# Reshaping a minibinder for a SAM-dependent methyltransferase

The target was a SAM-dependent methyltransferase from an Acidimicrobiaceae bacterium.

Target sequence: MGVWSQRIGDHFLEWLSPEPNKAWVDIGCGNGTFTEQIHTKHSPSEIRALDPSPEQIDFALQRIDSSDVSFQVGDAMELPFDDDQFDYATMALVLFFVPDPAAGVAEMLRVTRPGGSISAYVWDLVEGGAPFESIWVQMRSLDIEVLRPPSAEISEISRLHQTWIDAGLTDVETIRIPVERTFANFQEFWDIAFLAPPVGAVLSPLGPEITHQVKAMTQEFLGVDEKEHVTIHGFANAVKGNL

Starting binder sequence: MSLKINFEFFKNFARLTQRYFQSFPEIQDLIDEILDSDDEEEVKELLQEAVKLYLKFQKEREKEKEKQ

This is the structural model for those sequences.
């Protein structure tokens, strides 16, 4: 997860091309990986970062120790900030977890000053952009439902674009960000994917026989032997717009 | 697969899935029970129940979308 997230985040920030010395809110910051990319590469005057998980905030505080960056527990649909505080508001791999995406976007709009911009990126969960899609295909073929974020449909690029338009933003742009990762072998890919909730949380309670079947089917689908390198492709969709 | 599926494995999934469940109080109650339990079989059963309930809500949301 971390390697893909860093690569997507770098490409997204290049595309966003933010100005230095600006105030950011980073919504759904997780363990602070994307927050750190902003901090080290884009010279922000301030970053306010929030996530609903106290455990994620604890990790993020250990990652970044800077007077310009603060972390707090918070909810994307009710941001703990006054109107017009930030130049940039962003959600990195978060928007499809927001139960009411329009409400989350409205909060980004509320806290961002006129002349600022709001942006987001998410894995494309509609057109097969998720890194684990090859496993999900096998699960679906066995009539095993895949665990999806509550707002997975927002991830489709035209829906993402329309969401920014409906919020009243201008100069709305979208881009597809491809990513790939090469694993030493299939076992390495499988072990990482199995730690992800959409795979492991669904398969683990079903027992080892089903899990082994899905694993074997995935390896056959990818067409790799046990010792070959495995390259997995994915893509995210990103959106930005001006106030 | 060489990963050991045990008590801590299931608890780690409960922690990681909280983002999926944060809007569903019934499921969050199950997650809280999982995190408080010291019985491996109970944790496994509760996780199964949480996933089943979430998938039920997921299907209901998909049906509502199809009617529009």
């Amino acid at each position: 997860m971390g390697v893909w997230s860093q690569r997507i985040g770098d490409h997204f920030l290049e595309w966003l091309s933010p100005e230095p010395n600006k105030a950011w809110v980073d919504i759904g910051c997780g363990n602070g990986t994307f927050t750190e990319q902003i901090h080290t590469k884009h010279s922000p005057s301030e970053i306010r970062a929030l996530d609903p998980s106290p455990e994620q905030i604890d990790f993020a505080l250990q990652r970044i120790d800077s007077s310009d960056v603060s972390f707090q527990v918070g909810d994307a649909m009710e941001l703990p900030f006054d109107d017009d505080q930030f130049d940039y508001a962003t959600m990195a791999l978060v928007l499809f977890f927001v139960p009411d995406p329009a409400a989350g976007v409205a909060e980004m709009l509320r806290v961002t000053r006129p002349g600022g911009s709001i942006s987001a990126y998410v894995w494309d969960l509609v057109e097969g952009g998720a890194p684990f899609e090859s496993i999900w295909v096998q699960m679906r073929s066995l009539d095993i439902e895949v665990l999806r974020p509550p707002s997975a449909e927002i991830s489709e690029i035209s829906r993402l674009h329309q969401t920014w338009i409906d919020a009243g933003l201008t100069d709305v742009e979208t881009i597809r960000i491809p990513v790939e990762r090469t694993f030493a072998n299939f076992q390495e890919f499988w072990d990482i994917a199995f730690l992800a909730p959409p795979v492991g949380a669904v398969l683990s309670p079903l027992g080892p026989e089903i899990t082994h079947q899905v694993k074997a089917m995935t390896q056959e689908f990818l067409g790799v032997d046990e010792k070959e390198h495995v390259t997995i492709h994915g893509f995210a969709n990103a959106v930005k717009g001006n106030l | 697969m060489s990963l050991k599926i045990n008590f801590e494995f299931f608890k780690n999934f409960a922690r990681l899935t909280q983002r999926y469940f944060q809007s569903f109080p019934e499921i969050q109650d199950l997650i809280d029970e999982i995190l408080d339990s010291d019985d491996e079989e109970e944790v496994k059963e509760l996780l199964q129940e949480a996933v089943k309930l979430y998938l039920k809500f997921q299907k209901e949301r998909e049906k509502e979308k199809e009617k529009q």

Every structure and every change in binding described here was computed, not measured.

## 1. Q22→I and L47→I

The first mutant, carrying Q22→I and L47→I, was predicted to bind about as well as the starting design. In the binder's first helix, Q22 had only grazed target P52 and F97, whereas isoleucine settled against P52. In the third helix, position 47 lost its contact with target P205. These changes may have offset each other, and the starting design was kept.

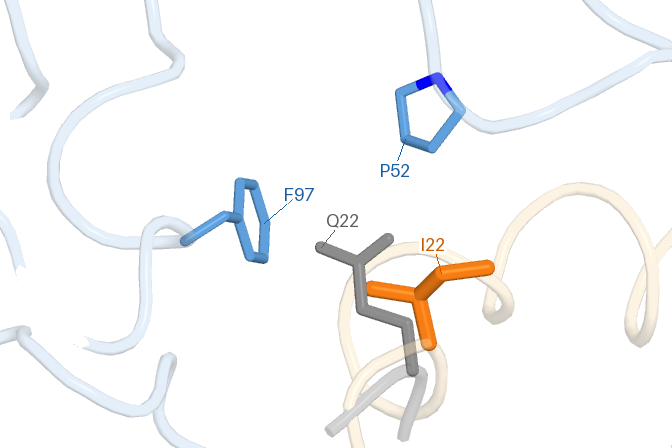
Q22→I beside target P52 and F97, with the old side chain gray, the new one orange and target residues blue. Only one of the repeated predictions is pictured each time, with dashes for its possible hydrogen bonds; the description keeps to bonds found in a majority of the models.

## 2. S2→T and K44→F

Combining S2→T with K44→F left predicted binding essentially unchanged. Near the binder's N-terminus, threonine gave up serine's faint contact with target Q187. In the third helix, phenylalanine lay against target P205 just as lysine had, suggesting that either side chain could cover the proline ring. Neither replacement was retained.

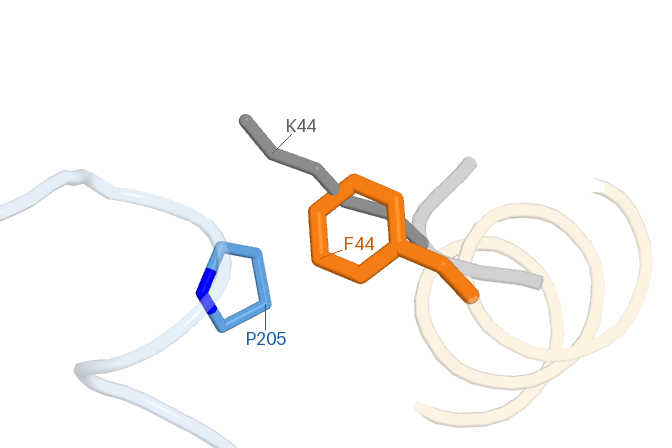
K44→F beside target P205.

## 3. Q22→V

Q22→V alone brought neither a predicted gain nor a loss. Valine only brushed target P52, so one marginal contact had replaced another. A small hydrophobic side chain apparently offered little here, and glutamine stayed.

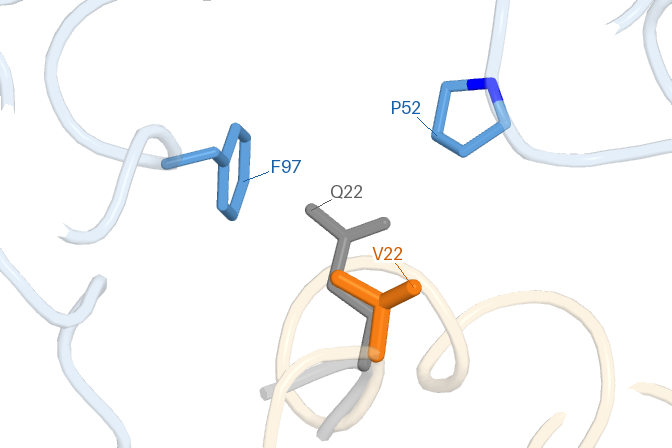
Q22→V with target P52 and F97.

## 4. Q22→M and K59→Y

Q22→M together with K59→Y was predicted to weaken binding. The mutant could not be placed reliably on the target, so its contacts were unknown. K59, in the binder's third helix, had formed a salt bridge with target E145, which uncharged tyrosine could not reproduce. That was a plausible cause, although methionine's part could not be separated, and both were discarded.

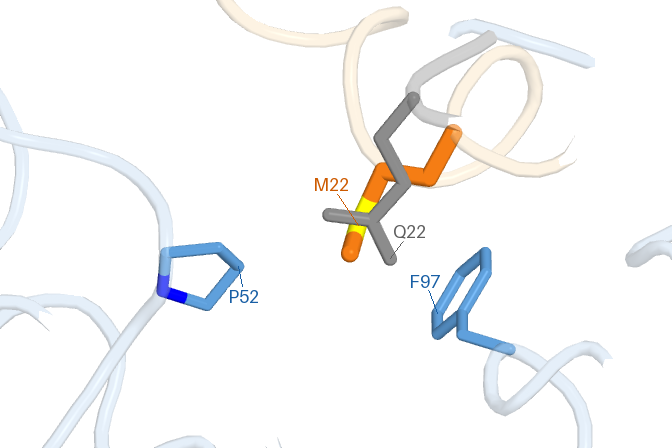
Q22→M near target P52 and F97.

## 5. I5→S, F10→H, R19→L and Y20→R

With I5→S, F10→H, R19→L and Y20→R, the modelled interface deteriorated. No dependable binding arrangement emerged, but the old contacts showed what was at stake. The binder's I5 had rested on target F194, and its F10 on S204 and P205. Binder R19 had paired with target D51, while Y20 had nestled among target F97, L147, R148, P149 and P198.

Putting polar or charged groups on so much nonpolar surface, while removing a salt bridge, was probably costly. No single replacement could be blamed, and the starting design remained the best design so far.

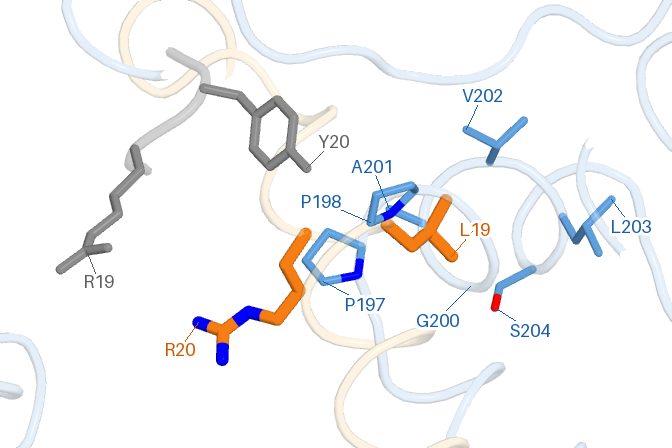
Y20→R and R19→L, with the mutant laid onto the earlier design's pose, and target P197, P198 and G200 through S204.

## 6. F9→L and Q48→K

The pair F9→L and Q48→K was predicted to strengthen binding. In the binder's first helix, F9 had leaned on target F194, while the smaller leucine only skimmed F194, L195 and S204. Lysine at 48, in the third helix, preserved glutamine's contact with target P205.

The new contacts appeared elsewhere: binder I5 and F13 reached target S204, and binder Y20 reached P197. Perhaps the smaller side chain let the first helix seat more closely, though neither replacement was tested alone. This mutant became the best design so far.

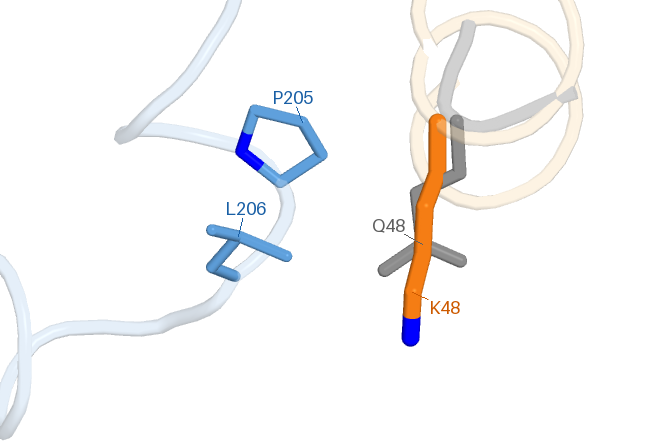
Q48→K beside target P205 and L206.

## 7. L55→V and R61→H

L55→V and R61→H, both in the binder's third helix, produced a predicted loss. Leucine had spanned target E145 and L147, but valine reached only E145. Histidine made only glancing contact with target P99 and P150, where arginine had lain against P150. Binder Q58 also lost its hydrogen bond to the backbone of target V146. The shorter side chains seemed to loosen the hold on this target loop, and both were dropped.

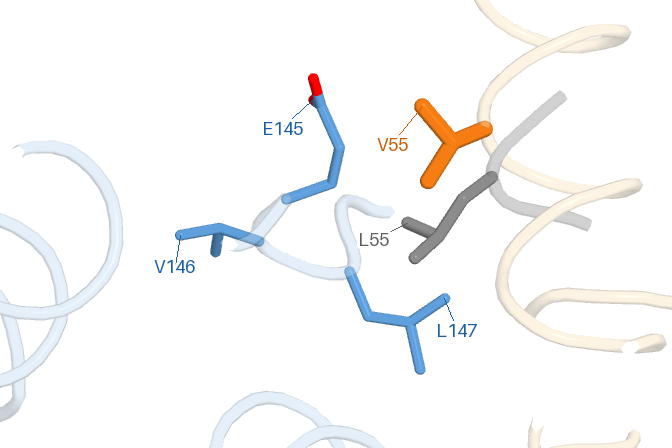
L55→V with target E145, V146 and L147.

## 8. K44→L and K65→T

The modelled interface deteriorated under K44→L and K65→T. Leucine at 44 still covered target P205. Near the binder's C-terminus, however, short, neutral threonine could not maintain lysine's salt bridge with target E153. That lost charge pair was a likely contributor, although binder L3, I5 and F13 also shed contacts with target L195 or S204. Both lysines were kept.

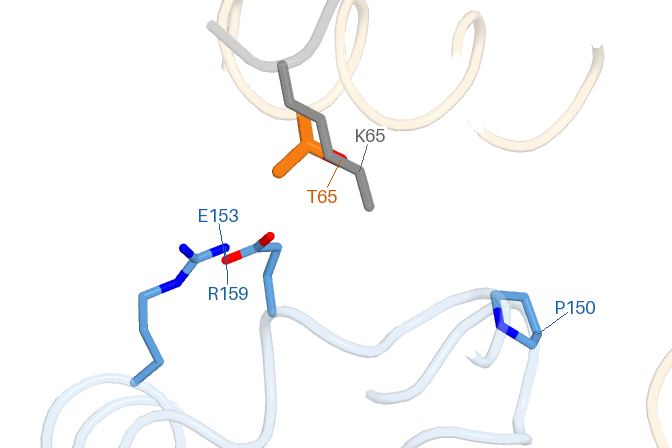
K65→T with target P150, E153 and R159.

## 9. L55→V and Q58→N

Pairing L55→V with Q58→N made no appreciable difference to predicted binding. Valine again fell short of target L147, and asparagine, one carbon shorter than glutamine, lost the hydrogen bonds to the backbone of target V146 and R148. New contacts, including binder Y54 with target R148 and binder R61 with target P99, may have compensated.

Because valine was tolerated here, R61→H looked the likelier cause of the loss in mutant 7. The best design so far was unchanged.

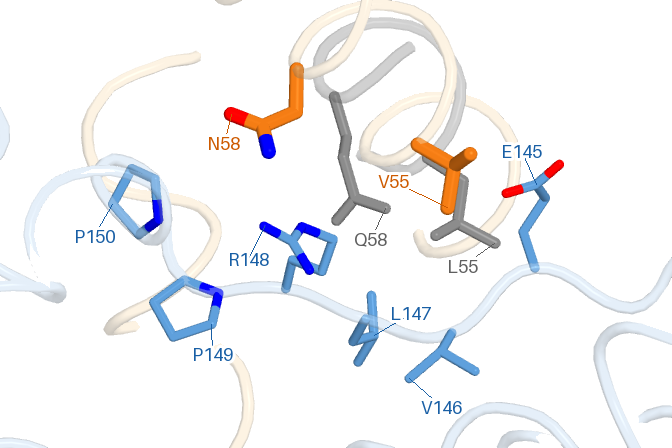
Q58→N and L55→V along target residues E145 through P150.

## 10. Q22→R and L55→F

Q22→R with L55→F gave a large predicted gain. Arginine rested against target P52, which glutamine had only grazed. Phenylalanine kept leucine's contacts with target E145 and L147 and added V146. Binder F21 now met L147 too, and binder Q58 moved its hydrogen bonding from the backbone of target V146 and R148 to that of P150.

A broad aromatic ring plausibly covered this loop more fully than leucine, but arginine's share remained unknown. Both replacements entered the best design so far.

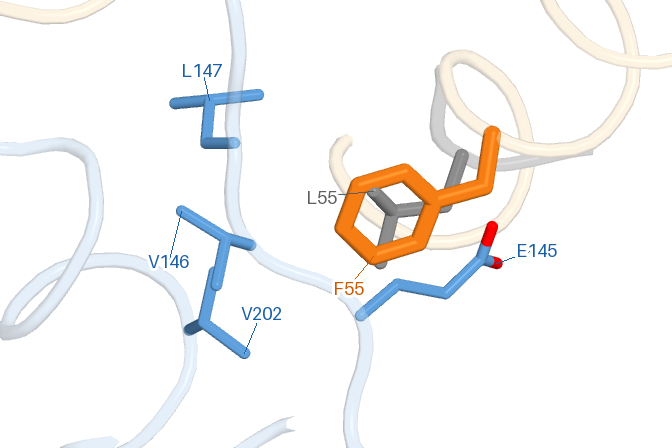
L55→F with target E145, V146, L147 and V202.

## 11. L9→V and Q58→N

L9→V combined with Q58→N was predicted to weaken binding greatly. Valine lost even leucine's light contacts with target F194, L195 and S204. Asparagine no longer hydrogen-bonded to the backbone of target P150, and binder F21 left target L147.

Q58→N had been tolerated in mutant 9, so either glutamine mattered more beside F55, or valine, a poorer helix former than leucine, did the damage. Neither replacement was carried forward.

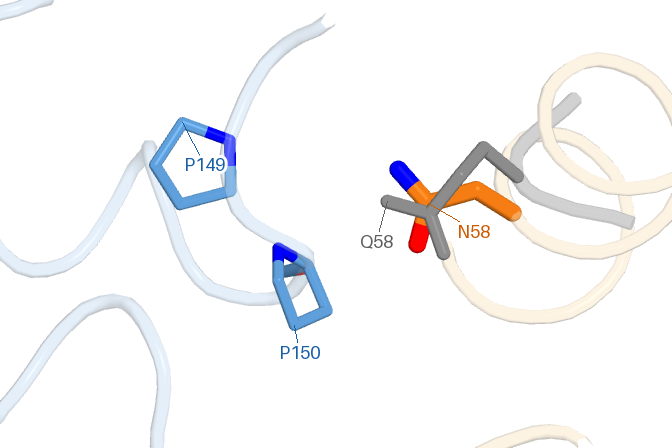
Q58→N beside target P149 and P150.

## 12. S23→I

The modelled interface improved with S23→I. In the loop after the binder's first helix, serine had touched only target P99, whereas isoleucine contacted both P99 and P150. Proline rings offer nonpolar surface, which a larger hydrophobic side chain probably buried better. Made alone, this replacement could be credited with the predicted gain, and it joined the best design so far.

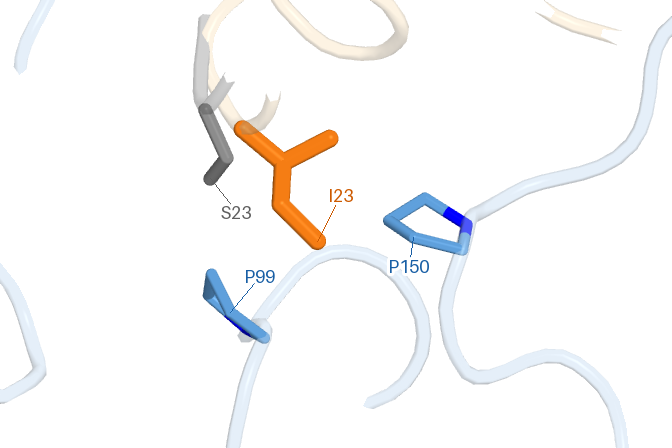
S23→I with target P99 and P150.

## 13. F13→M and L47→F

F13→M and L47→F brought a large predicted loss. F13, in the binder's first helix, had covered target L195, P197, G200, A201 and S204. Methionine kept most of that footprint, exchanging S204 for A196, while phenylalanine at 47 added target A201 to P205. Meanwhile, binder L3 lost target D191 and L195, and binder I5 lost F194.

The local contacts did not explain so large a decline, though redistributing bulk may have displaced the binder's N-terminal loop. Both replacements were set aside.

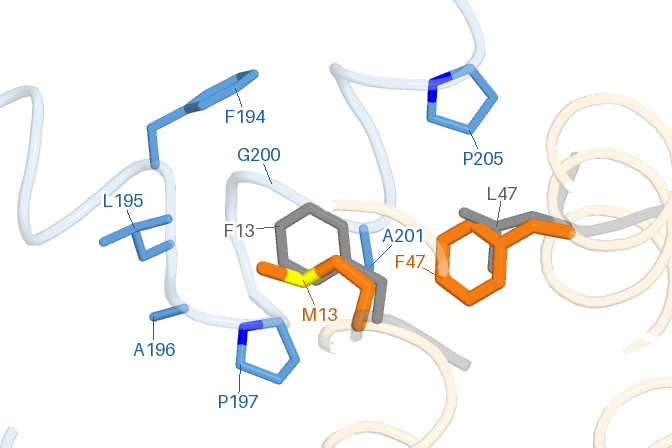
F13→M and L47→F with target F194 through P197, G200, A201 and P205.

## 14. Q18→M, R19→P, Q28→M and K44→R

Together, Q18→M, R19→P, Q28→M and K44→R were predicted to strengthen binding. Neither methionine, at 18 in the binder's first helix or 28 in its second, made lasting contact with the target. Proline at 19 preserved arginine's contact with target F97, despite its tendency to disturb helices.

Arginine at 44 still lay against target P205 and added a hydrogen bond to its backbone. That was the clearest new interaction, though its contribution was not isolated. All four replacements passed into the best design so far.

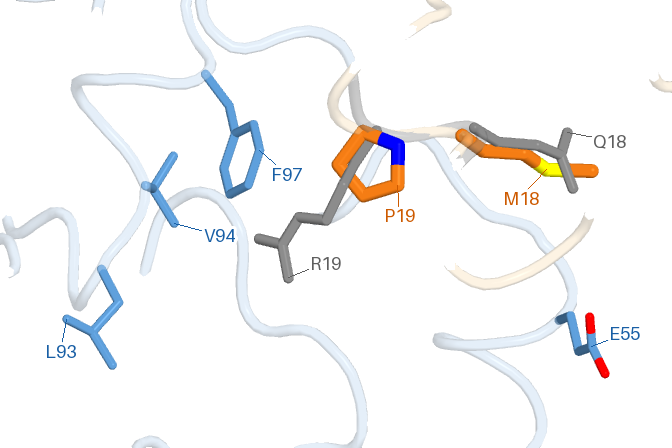
R19→P and Q18→M with target E55, L93, V94 and F97.

## 15. N12→F and L16→E

With N12→F and L16→E, both in the binder's first helix, predicted binding stayed about level. Phenylalanine reached target L195, which asparagine had not, while glutamate retained only a trace of leucine's contact with target P197. Binder L3 and I5 also withdrew from target F194. Added and lost nonpolar contacts may have balanced, and the mutant was not adopted.

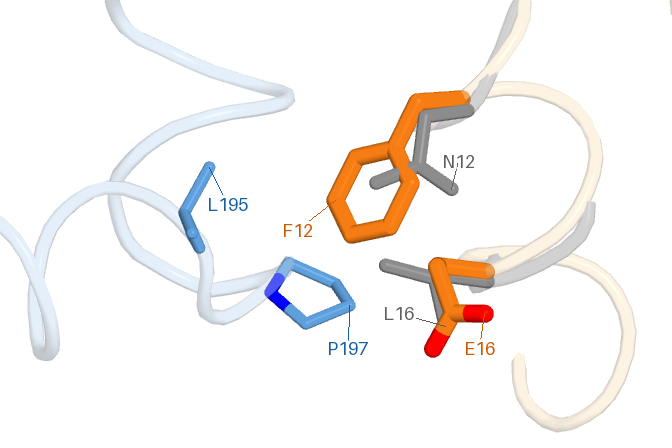
L16→E and N12→F beside target L195 and P197.

## The final design

Mutant 14 was the best overall, with a confidently modelled interface and a large predicted gain over the start. It carried F9→L, Q18→M, R19→P, Q22→R, S23→I, Q28→M, K44→R, Q48→K and L55→F.

Final binder sequence: MSLKINFELFKNFARLTMPYFRIFPEIMDLIDEILDSDDEEEVRELLKEAVKLYFKFQKEREKEKEKQ

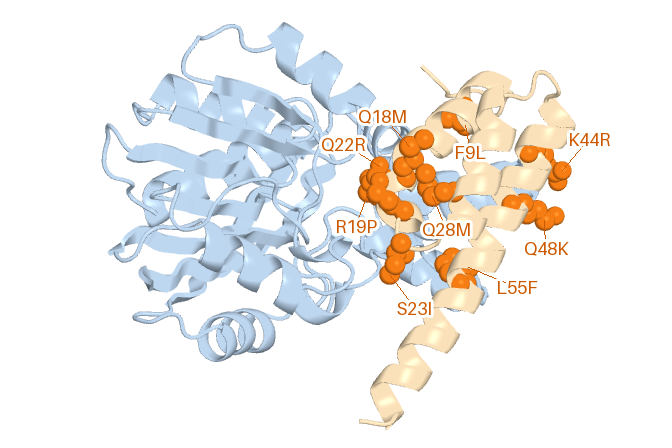
The whole final complex, with the target pale blue, the binder pale orange and side chains that differ from the start as orange spheres.

## What this target wants from a binder

The predictions favored nonpolar coverage of the target's helical stretch from F194 to P205, supplied by binder L3, I5, F10, F13, L16 and L47, with leucine at 9. Long, basic side chains at binder positions 44 and 48 suited target P205, with arginine at 44 also bonding to its backbone.

Along the target's E145–P150 loop, the favored arrangement had aromatic rings at binder positions 20, 54 and 55, with Y54, Q58 and R61 hydrogen-bonding to the target backbone. Binder K59 and K65 paired with target E145 and E153. A hydrophobic side chain at 23, spanning target P99 and P150, had the most direct support, while R22 against target P52 was favored only in company with F55.

The predictions argued against removing the salt-bridging lysines, making the hydrophobic anchors polar, swapping F13 and L47 for methionine and phenylalanine, and shortening L9 and Q58 together or L55 and R61 together. Each of these cautions came from combined replacements, so none established the cost of a single change.